# Reading a minibinder interface on phosphoribosylglycinamide formyltransferase

The surface covered here belongs to phosphoribosylglycinamide formyltransferase from Sphingomonadales, whose sequence below may represent a single domain. It combines a largely hydrophobic helical stretch near the C-terminus, a segment bearing acidic side chains, and a lysine-containing loop. A 63-residue minibinder lays its β-strands across this surface.

Target sequence: MLAQTPVAIVPGDTAESLARRVQFAEHQLYPATLAAFVTRERSPDYLRGRVRELAMALPEADEVVSHGMPCFGIVKGKKFAYFTEDHHGDGKIALLVKISGADEQAALIEMDADRYYRPAYFGDGWVGIRLDLGDTDWDAIGEWLRKSWLAVAPKKLAGLMAVAEDF

Starting binder: MKKIKAKGEVAEIDGDKYIIIAAPKEEYEELKELIEELDGEIKRARINLLPNGVAVVTILLKR

Predicted starting complex, target first:
Amino acid sequence: MLAQTPVAIVPGDTAESLARRVQFAEHQLYPATLAAFVTRERSPDYLRGRVRELAMALPEADEVVSHGMPCFGIVKGKKFAYFTEDHHGDGKIALLVKISGADEQAALIEMDADRYYRPAYFGDGWVGIRLDLGDTDWDAIGEWLRKSWLAVAPKKLAGLMAVAEDF
Amino acid sequence: MKKIKAKGEVAEIDGDKYIIIAAPKEEYEELKELIEELDGEIKRARINLLPNGVAVVTILLKR
Repeated sequence: MLAQTPVAIVPGDTAESLARRVQFAEHQLYPATLAAFVTRERSPDYLRGRVRELAMALPEADEVVSHGMPCFGIVKGKKFAYFTEDHHGDGKIALLVKISGADEQAALIEMDADRYYRPAYFGDGWVGIRLDLGDTDWDAIGEWLRKSWLAVAPKKLAGLMAVAEDF
Repeated sequence: MKKIKAKGEVAEIDGDKYIIIAAPKEEYEELKELIEELDGEIKRARINLLPNGVAVVTILLKR
């Protein structure tokens, strides 16, 4: 029988704190209870918040929400990232970022087609990175966001960012 | 006031004048004081802390 008692997922939970709460509900150590613990990494609200936090940490980043899709840009509205849910019916939760072009897009997809894909309507200069696989490497996501930001940033700001990273 | 370790530039971005500064977060309080001294000359300031402990400060100047 699947567990019928929900385990609360609290903002600020670490893997350790959530694991303790699961263990305390010992009669609920069914696969469903354990599955609820691990599905936080697939929750749209959690994933959106992690992307927003990382994107908004970049200099001059602003968020515009259009049709429920967070879009992250720098002054004058140049976008460097999109958070998407079920984009044109694709059933994915993903981060869209700028890349160098078609060769990089193809290489990423060939390397890991479960994670990287070509997003609808965005062309060869973008790649979709799935966030709904349950194992997102958030340091890697931060790096993708930073690289995409650098691709659209004004030259003086990008130059200062490069200096700041080498301090 | 002590000398701060920082790198800065004056930039024009889309017709607006900016002062942009990178400095270790340890200089943060001195940077805040400097921004407060410029208050009559600035439209806004933002501080973004990078994971490596460096702050990037962007100051949009009044025209």

All structures and binding outcomes here are computational predictions, and none has been measured. Each candidate is made by mutating the current lead, initially the starting binder, and is compared with it.

## 1. V56I

It would seem that V56I leaves predicted affinity where it was. In the binder's fourth strand, V56 rests against target P59. Isoleucine keeps that contact and reaches target L160, while binder L50 loses touch with target A164. The extra methylene appears to fit without net benefit, so the starting binder remains the current lead.

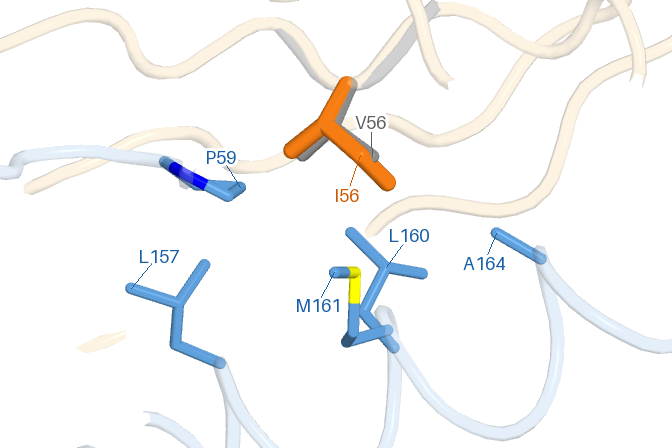
V56I near target P59, L157, L160, M161 and A164, with the old side chain in gray, the new one in orange and target residues in blue. Here and below, any dashes link polar atoms that lie close in one sampled model; the text goes by what most predictions agree on, which may be fewer bonds.

## 2. D14N

Carrying D14N, the modelled complex appears far more stable than the current lead. The aspartate, in a binder loop, lies against target K76. Asparagine stays there and adds a hydrogen bond to the backbone of target V75. Binder D16 now meets K76 and binder I13 reaches target K156 and L157, although a few contacts elsewhere lapse.

Removing a negative charge beside a lysine might look costly. However, an amide can donate a hydrogen bond to a backbone carbonyl, which a carboxylate cannot, and this plausibly anchors the loop. D14N becomes the current lead.

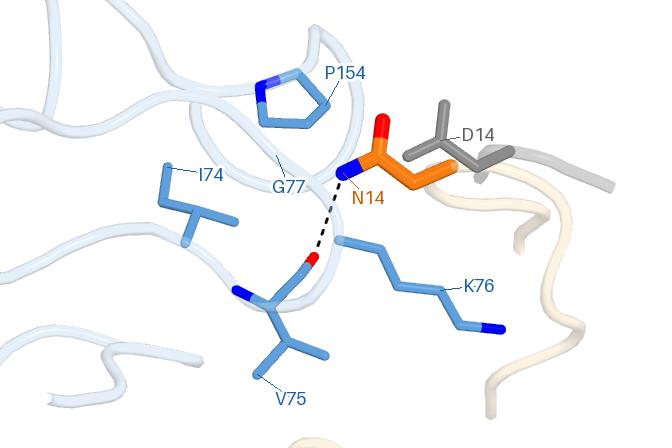
D14N beside target I74, V75, K76, G77 and P154.

## 3. L50W

The takeaway for L50W is that predicted binding deteriorates sharply. From the third strand, leucine covers target M161 and A164. Tryptophan keeps M161, leaves A164, and extends to target L58, P59, R146, W149 and L150. Meanwhile binder I13 loses target K156 and L157, and binder A22 loses A164. The large ring probably shifts the binder's seating, so touching more residues need not mean fitting better. Leucine stays.

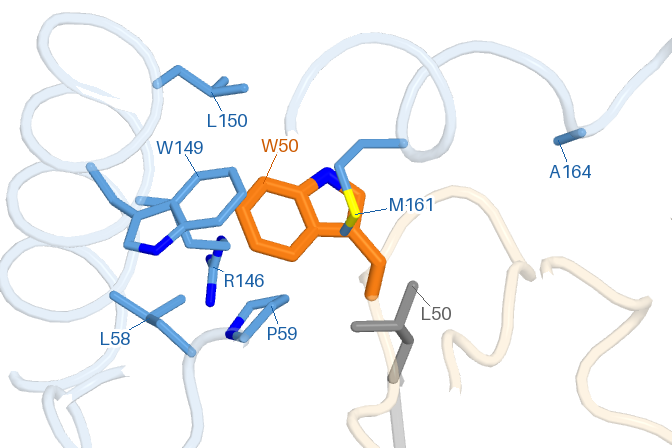
L50W among target L58, P59, R146, W149, L150, M161 and A164.

## 4. A22L/V54I

It would seem that A22L/V54I leaves predicted affinity much lower. Both strand positions face target A164 and F167. The larger side chains retain those partners, and L22 adds target V163, but binder K7, I20 and V56 lose their respective contacts with target V163, K156 and L160. Added bulk may hold the sheet away from the helix, though we cannot blame either mutation alone. Neither is kept.

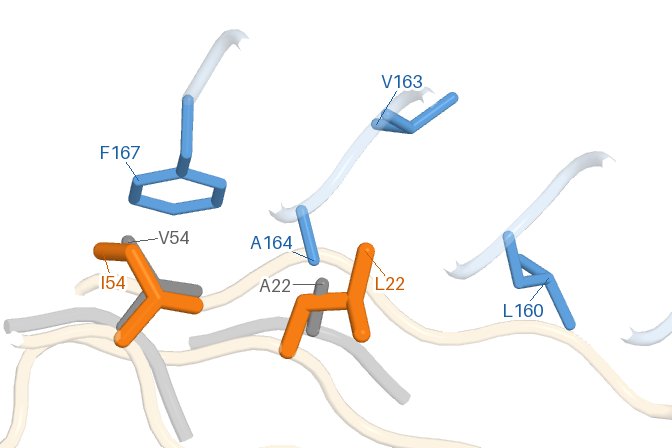
A22L/V54I facing target L160, V163, A164 and F167.

## 5. E9I/N14K/D16G/L50V

With E9I/N14K/D16G/L50V, the complex is predicted to be far less stable than the current lead. No reliable binding arrangement emerges, so we can reason only from the old contacts. Binder E9 and D16 form salt bridges with target K156 and K76, and neither replacement carries a charge. K14 would put a positive charge beside K76, while V50 shortens the side chain covering target M161 and A164. Any of these could contribute, and the candidate is dropped.

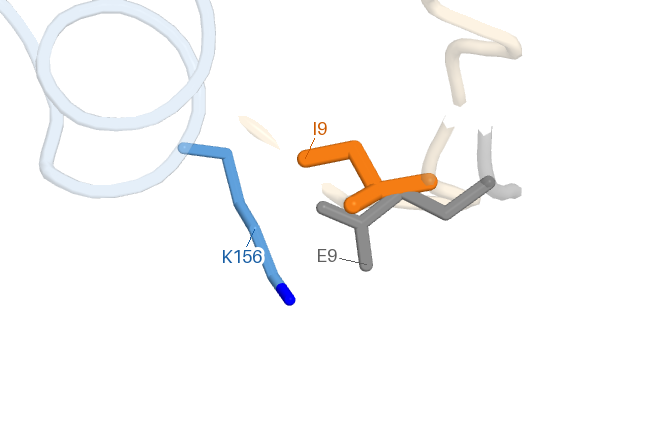
E9I near target K156, with the variant laid onto the earlier design's pose.

## 6. N14Q/R44V

For N14Q/R44V, the takeaway is a steep fall in predicted binding. The model again cannot place the binder with confidence. Glutamine retains an amide but carries it farther out, perhaps too far for the backbone of target V75. Valine cannot reproduce the salt bridge from binder R44 to target E60. The two effects cannot be separated, and the current lead stands.

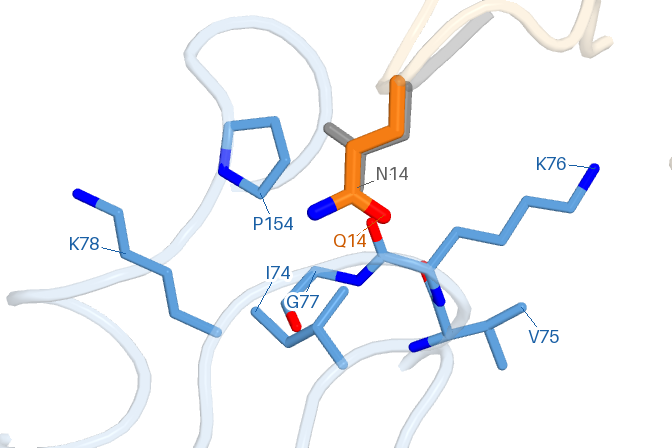
N14Q near target V75, K76, G77 and P154, with the variant superimposed on the earlier design's pose.

## 7. N14T/N48F/L50Y/T58H

N14T/N48F/L50Y/T58H would seem to leave computed affinity far lower. Its placement is too uncertain to read new contacts. In the current lead, binder N14 and N48 hydrogen-bond to the target backbone at V75 and A57, T58 hydrogen-bonds to target E60, and L50 meets the helix. The candidate shortens residue 14 and puts rings at the other positions, plausibly disrupting polar pairing and crowding the interface together. It is set aside.

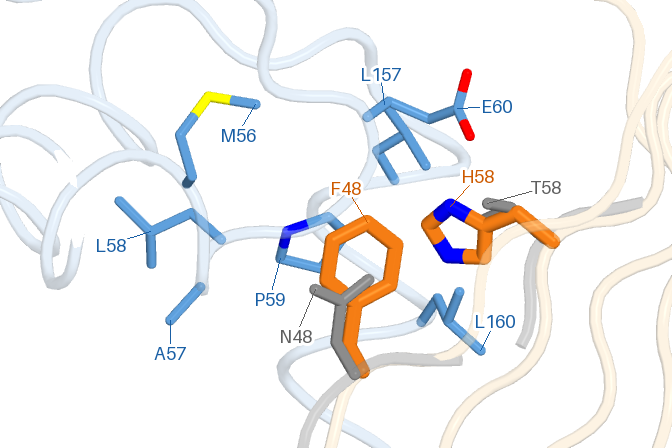
T58H and N48F near target M56, A57, P59 and E60, with the variant laid onto the earlier design's pose.

## 8. A22R/R46V

Carrying A22R/R46V, the complex appears much less stable in prediction. No dependable docking is found. A22R puts a long, charged side chain where alanine meets the nonpolar target residues A164 and F167. R46V removes an arginine that hydrogen-bonds to the backbone of target A61 and pairs with target D62. Both are chemically plausible liabilities, and neither is carried forward.

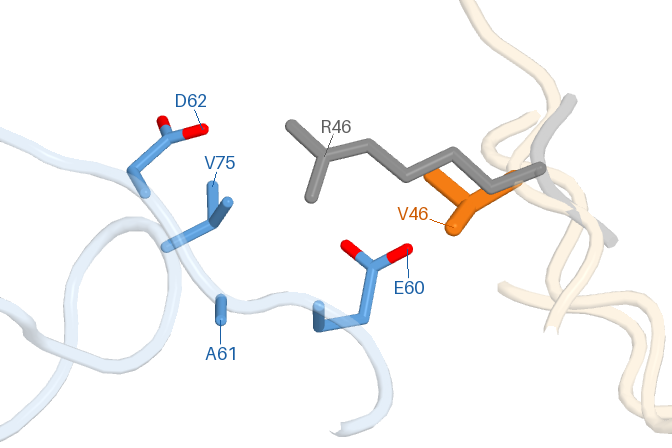
R46V near target E60, A61, D62 and V75, with the variant placed on the earlier design's pose.

## 9. K17R/Y28L

The takeaway for K17R/Y28L is that predicted binding improves. Neither position, in the binder's second strand and first helix respectively, holds a consistent contact with the target before or after. The only gain is that binder N48 settles against target A57. An indirect effect through the fold is possible, but the contacts do not really explain the result. Both mutations enter the current lead.

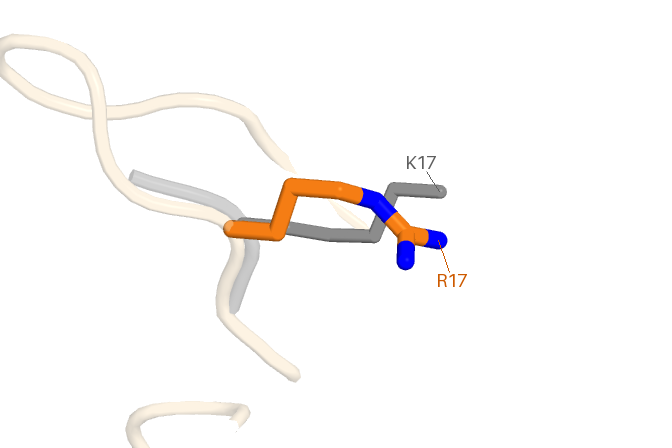
K17R, with no target residue close enough to be drawn.

## 10. I20L/I42A/V54A/V57T

It would seem that I20L/I42A/V54A/V57T leaves predicted affinity higher. Binder residue 20 still lies against target K156 and L160, and the smaller A54 still meets target A164 and F167. Residue 42 remains off the interface, and residue 57 only grazes L160. Binder N14 gains a hydrogen bond to the backbone of target K76, and binder A22 exchanges F167 for target V163. Binder K7 also loses F167.

A smaller residue at 54 may let the sheet settle more comfortably, which would agree with candidate 4, but no mutation is isolated. All four join the current lead.

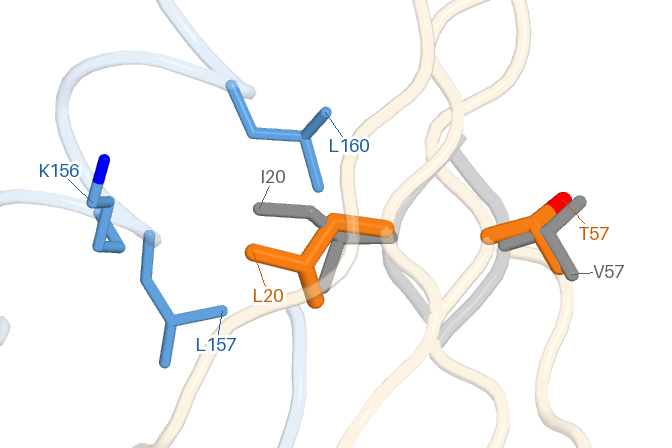
I20L and V57T near target K156, L157 and L160.

## 11. Y18M/V56I

With Y18M/V56I, the modelled complex appears about as stable as the current lead. Methionine still touches target E60 but lacks the hydroxyl with which tyrosine can hydrogen-bond to it. I56 adds target M161 and A164 to its existing partners P59 and L160. Binder N14 loses its bond to the target K76 backbone, and binder I13 leaves target K156. Gains and losses may cancel, or all may be minor. The current lead is unchanged.

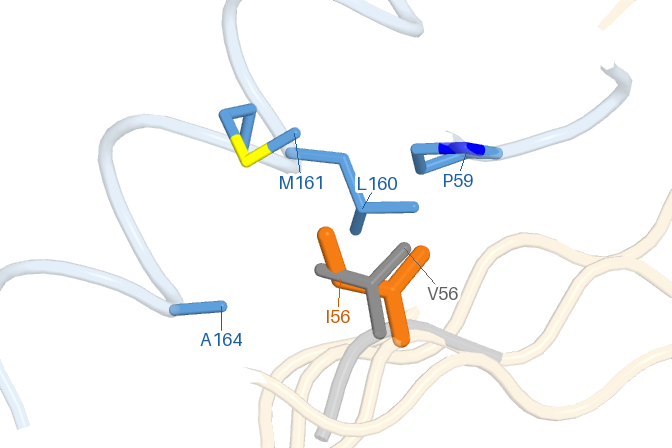
V56I beside target P59, L160, M161 and A164.

## 12. K7F/V56I

For K7F/V56I, the takeaway is that predicted binding deteriorates. In the first strand, K7 touches target V163, and phenylalanine adds target L160. I56 again extends to target M161 and A164, while binder A22 loses V163. Since V56I is neutral in the earlier candidates, suspicion falls on the rigid ring at 7, or on its combination with I56, but K7F is not tested alone. The pair is discarded.

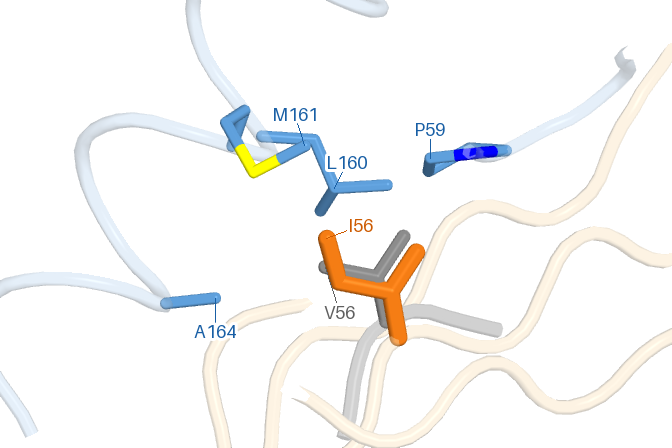
V56I with target P59, L160, M161 and A164 around it.

## 13. L49R

L49R would seem to leave computed affinity unchanged. Position 49 lies between the interface residues N48 and L50 in the binder's third strand, yet neither leucine nor arginine engages the target consistently. Side chains alternate faces along a strand, which probably explains why such a large chemical change is tolerated. L49 is retained.

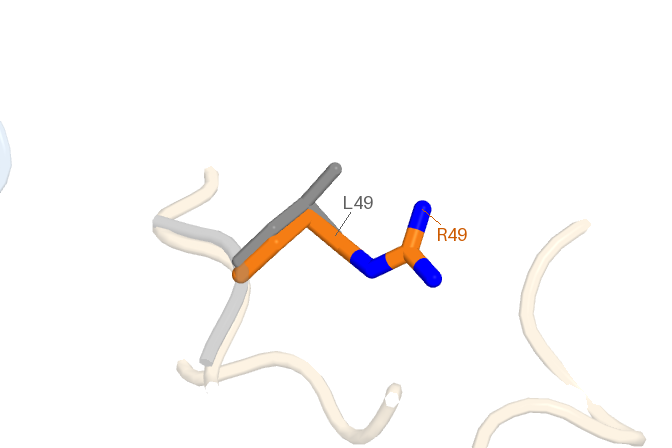
L49R, with no target residue near enough to appear.

## 14. I4M/V56I

Carrying I4M/V56I, the complex is predicted to be roughly as stable as the current lead. Position 4, near the binder's N-terminus, makes no lasting target contact with either side chain. I56 once more adds target M161 and A164 to P59 and L160, without evident benefit. Valine apparently fills this space well enough, and neither mutation is adopted.

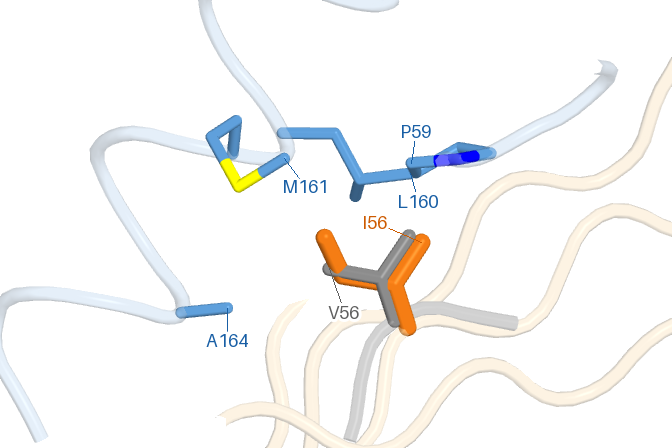
V56I facing target P59, L160, M161 and A164.

## 15. R44H/V56F

The takeaway for R44H/V56F is a large drop in predicted binding. Histidine, shorter and usually neutral, replaces the salt bridge to target E60 with a hydrogen bond. F56 keeps target P59 and L160 and reaches W149, L157 and M161. Elsewhere, binder N14 loses its bond to target V75, binder R46 loses its salt bridge to target D62, and binder L20 moves from L160 to L157.

The ring may wedge the binder away from its polar anchors, although the weaker pairing at 44 could also contribute. The current lead stands.

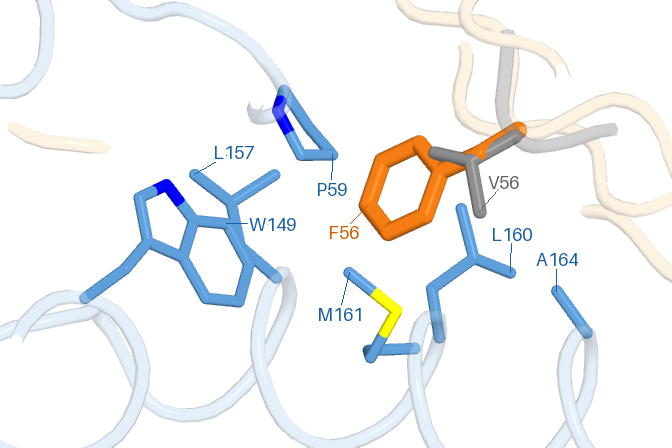
V56F among target P59, W149, L157, L160, M161 and A164.

## 16. K2R/I4M

It would seem that K2R/I4M leaves predicted affinity where it was. Both mutations preserve the general chemistry of the binder's N-terminal segment, and neither position has a regular target partner before or after. With no contacts changing, little effect is expected. Neither is kept.

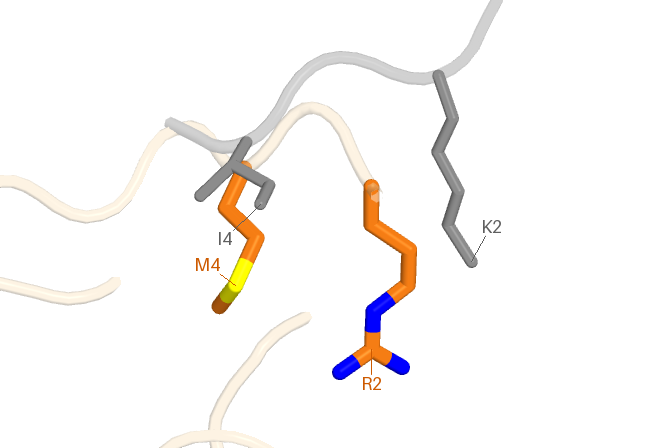
K2R/I4M, with the old binder laid onto the new pose and no target residue close enough to be drawn.

## 17. R46P

With R46P, the modelled complex appears less stable than the current lead. Proline gives up both the hydrogen bond to the target A61 backbone and the salt bridge to target D62. Binder R44 also loses its salt bridge to target E60, and binder D16 loses packing against target K76, although binder V56 gains target M161. Proline lacks a backbone NH and suits strands poorly, so the cost may reflect distortion as well as lost charge. Arginine stays.

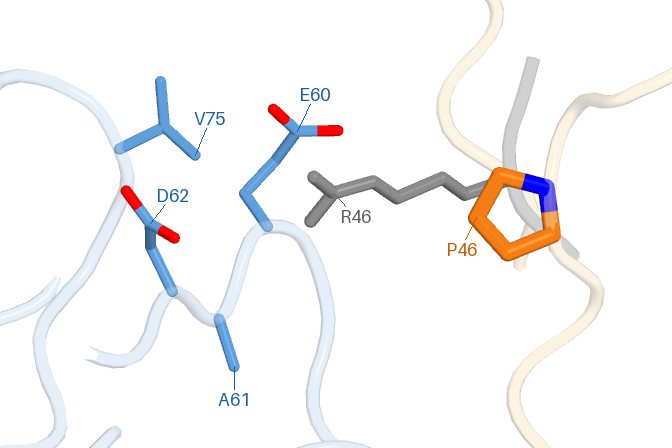
R46P near target E60, A61, D62 and V75.

## 18. K5I/A23I/P24M/N52Y

For K5I/A23I/P24M/N52Y, the takeaway is that predicted binding deteriorates greatly. Binder positions 5 and 23 only brush target F167 before and after, and M24 rests against it as proline does. The clearest change is in the loop at 52, where asparagine hydrogen-bonds to the backbone of target A164 and E165, but tyrosine finds no stable partner. Binder L50 also loses those residues, while binder K7 and A22 regain F167. Losing the asparagine anchor is a likely contributor, though it is not isolated. The candidate is dropped.

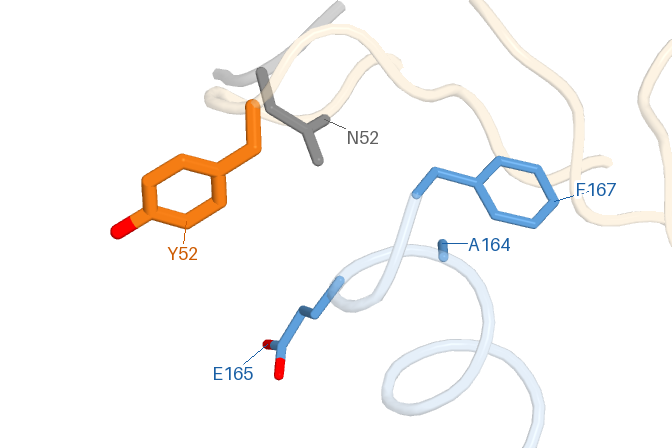
N52Y beside target A164, E165 and F167.

## The resulting design

The best design overall is candidate 10, which carries D14N/K17R/I20L/Y28L/I42A/V54A/V57T. It is predicted to bind far better than the starting binder, and its interface is modelled with confidence.

Final binder: MKKIKAKGEVAEINGDRYILIAAPKEELEELKELIEELDGEAKRARINLLPNGAAVTTILLKR

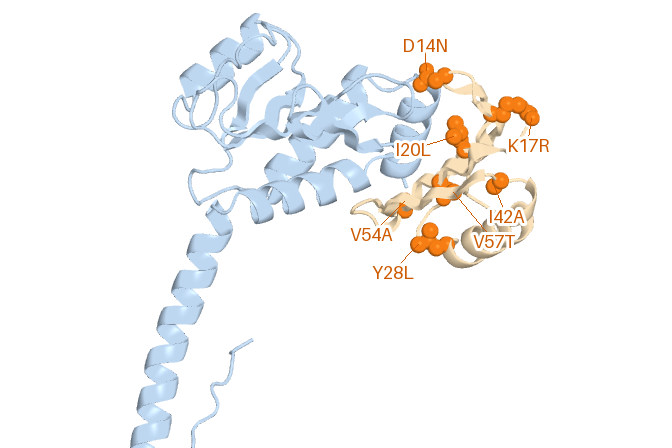
The whole final complex, with the target in pale blue, the binder in pale orange and the side chains that differ from the start as orange spheres.

## What this target wants from a binder

The predictions favor a center of small and medium hydrophobic side chains. Binder I13, L20, A22, L50, A54 and V56 cover the target surface from P154 to F167, along with P59. Isoleucine is tolerated at 56 but brings no predicted gain.

Around this center, they favor well-placed polar groups. Asparagine at 14, bonded to the target backbone at V75 and K76, has the clearest individual support. Binder N48 and N52 also bond to target backbone. Binder R44 and R46 complement target E60 and D62, with binder Y18 and T58 hydrogen-bonding to E60, while binder E9 and D16 pair with target K156 and K76. Most of these roles are inferred from contacts and combined mutations.

The predictions argue against tryptophan at 50 and proline at 46, each tested alone. More tentatively, they discourage bulky residues at 22 and 54, aromatic rings at 7, 52 and 56, and removal of the salt bridges. Overall, they favor a close fit that preserves the polar anchors over larger side chains that simply reach more of the target.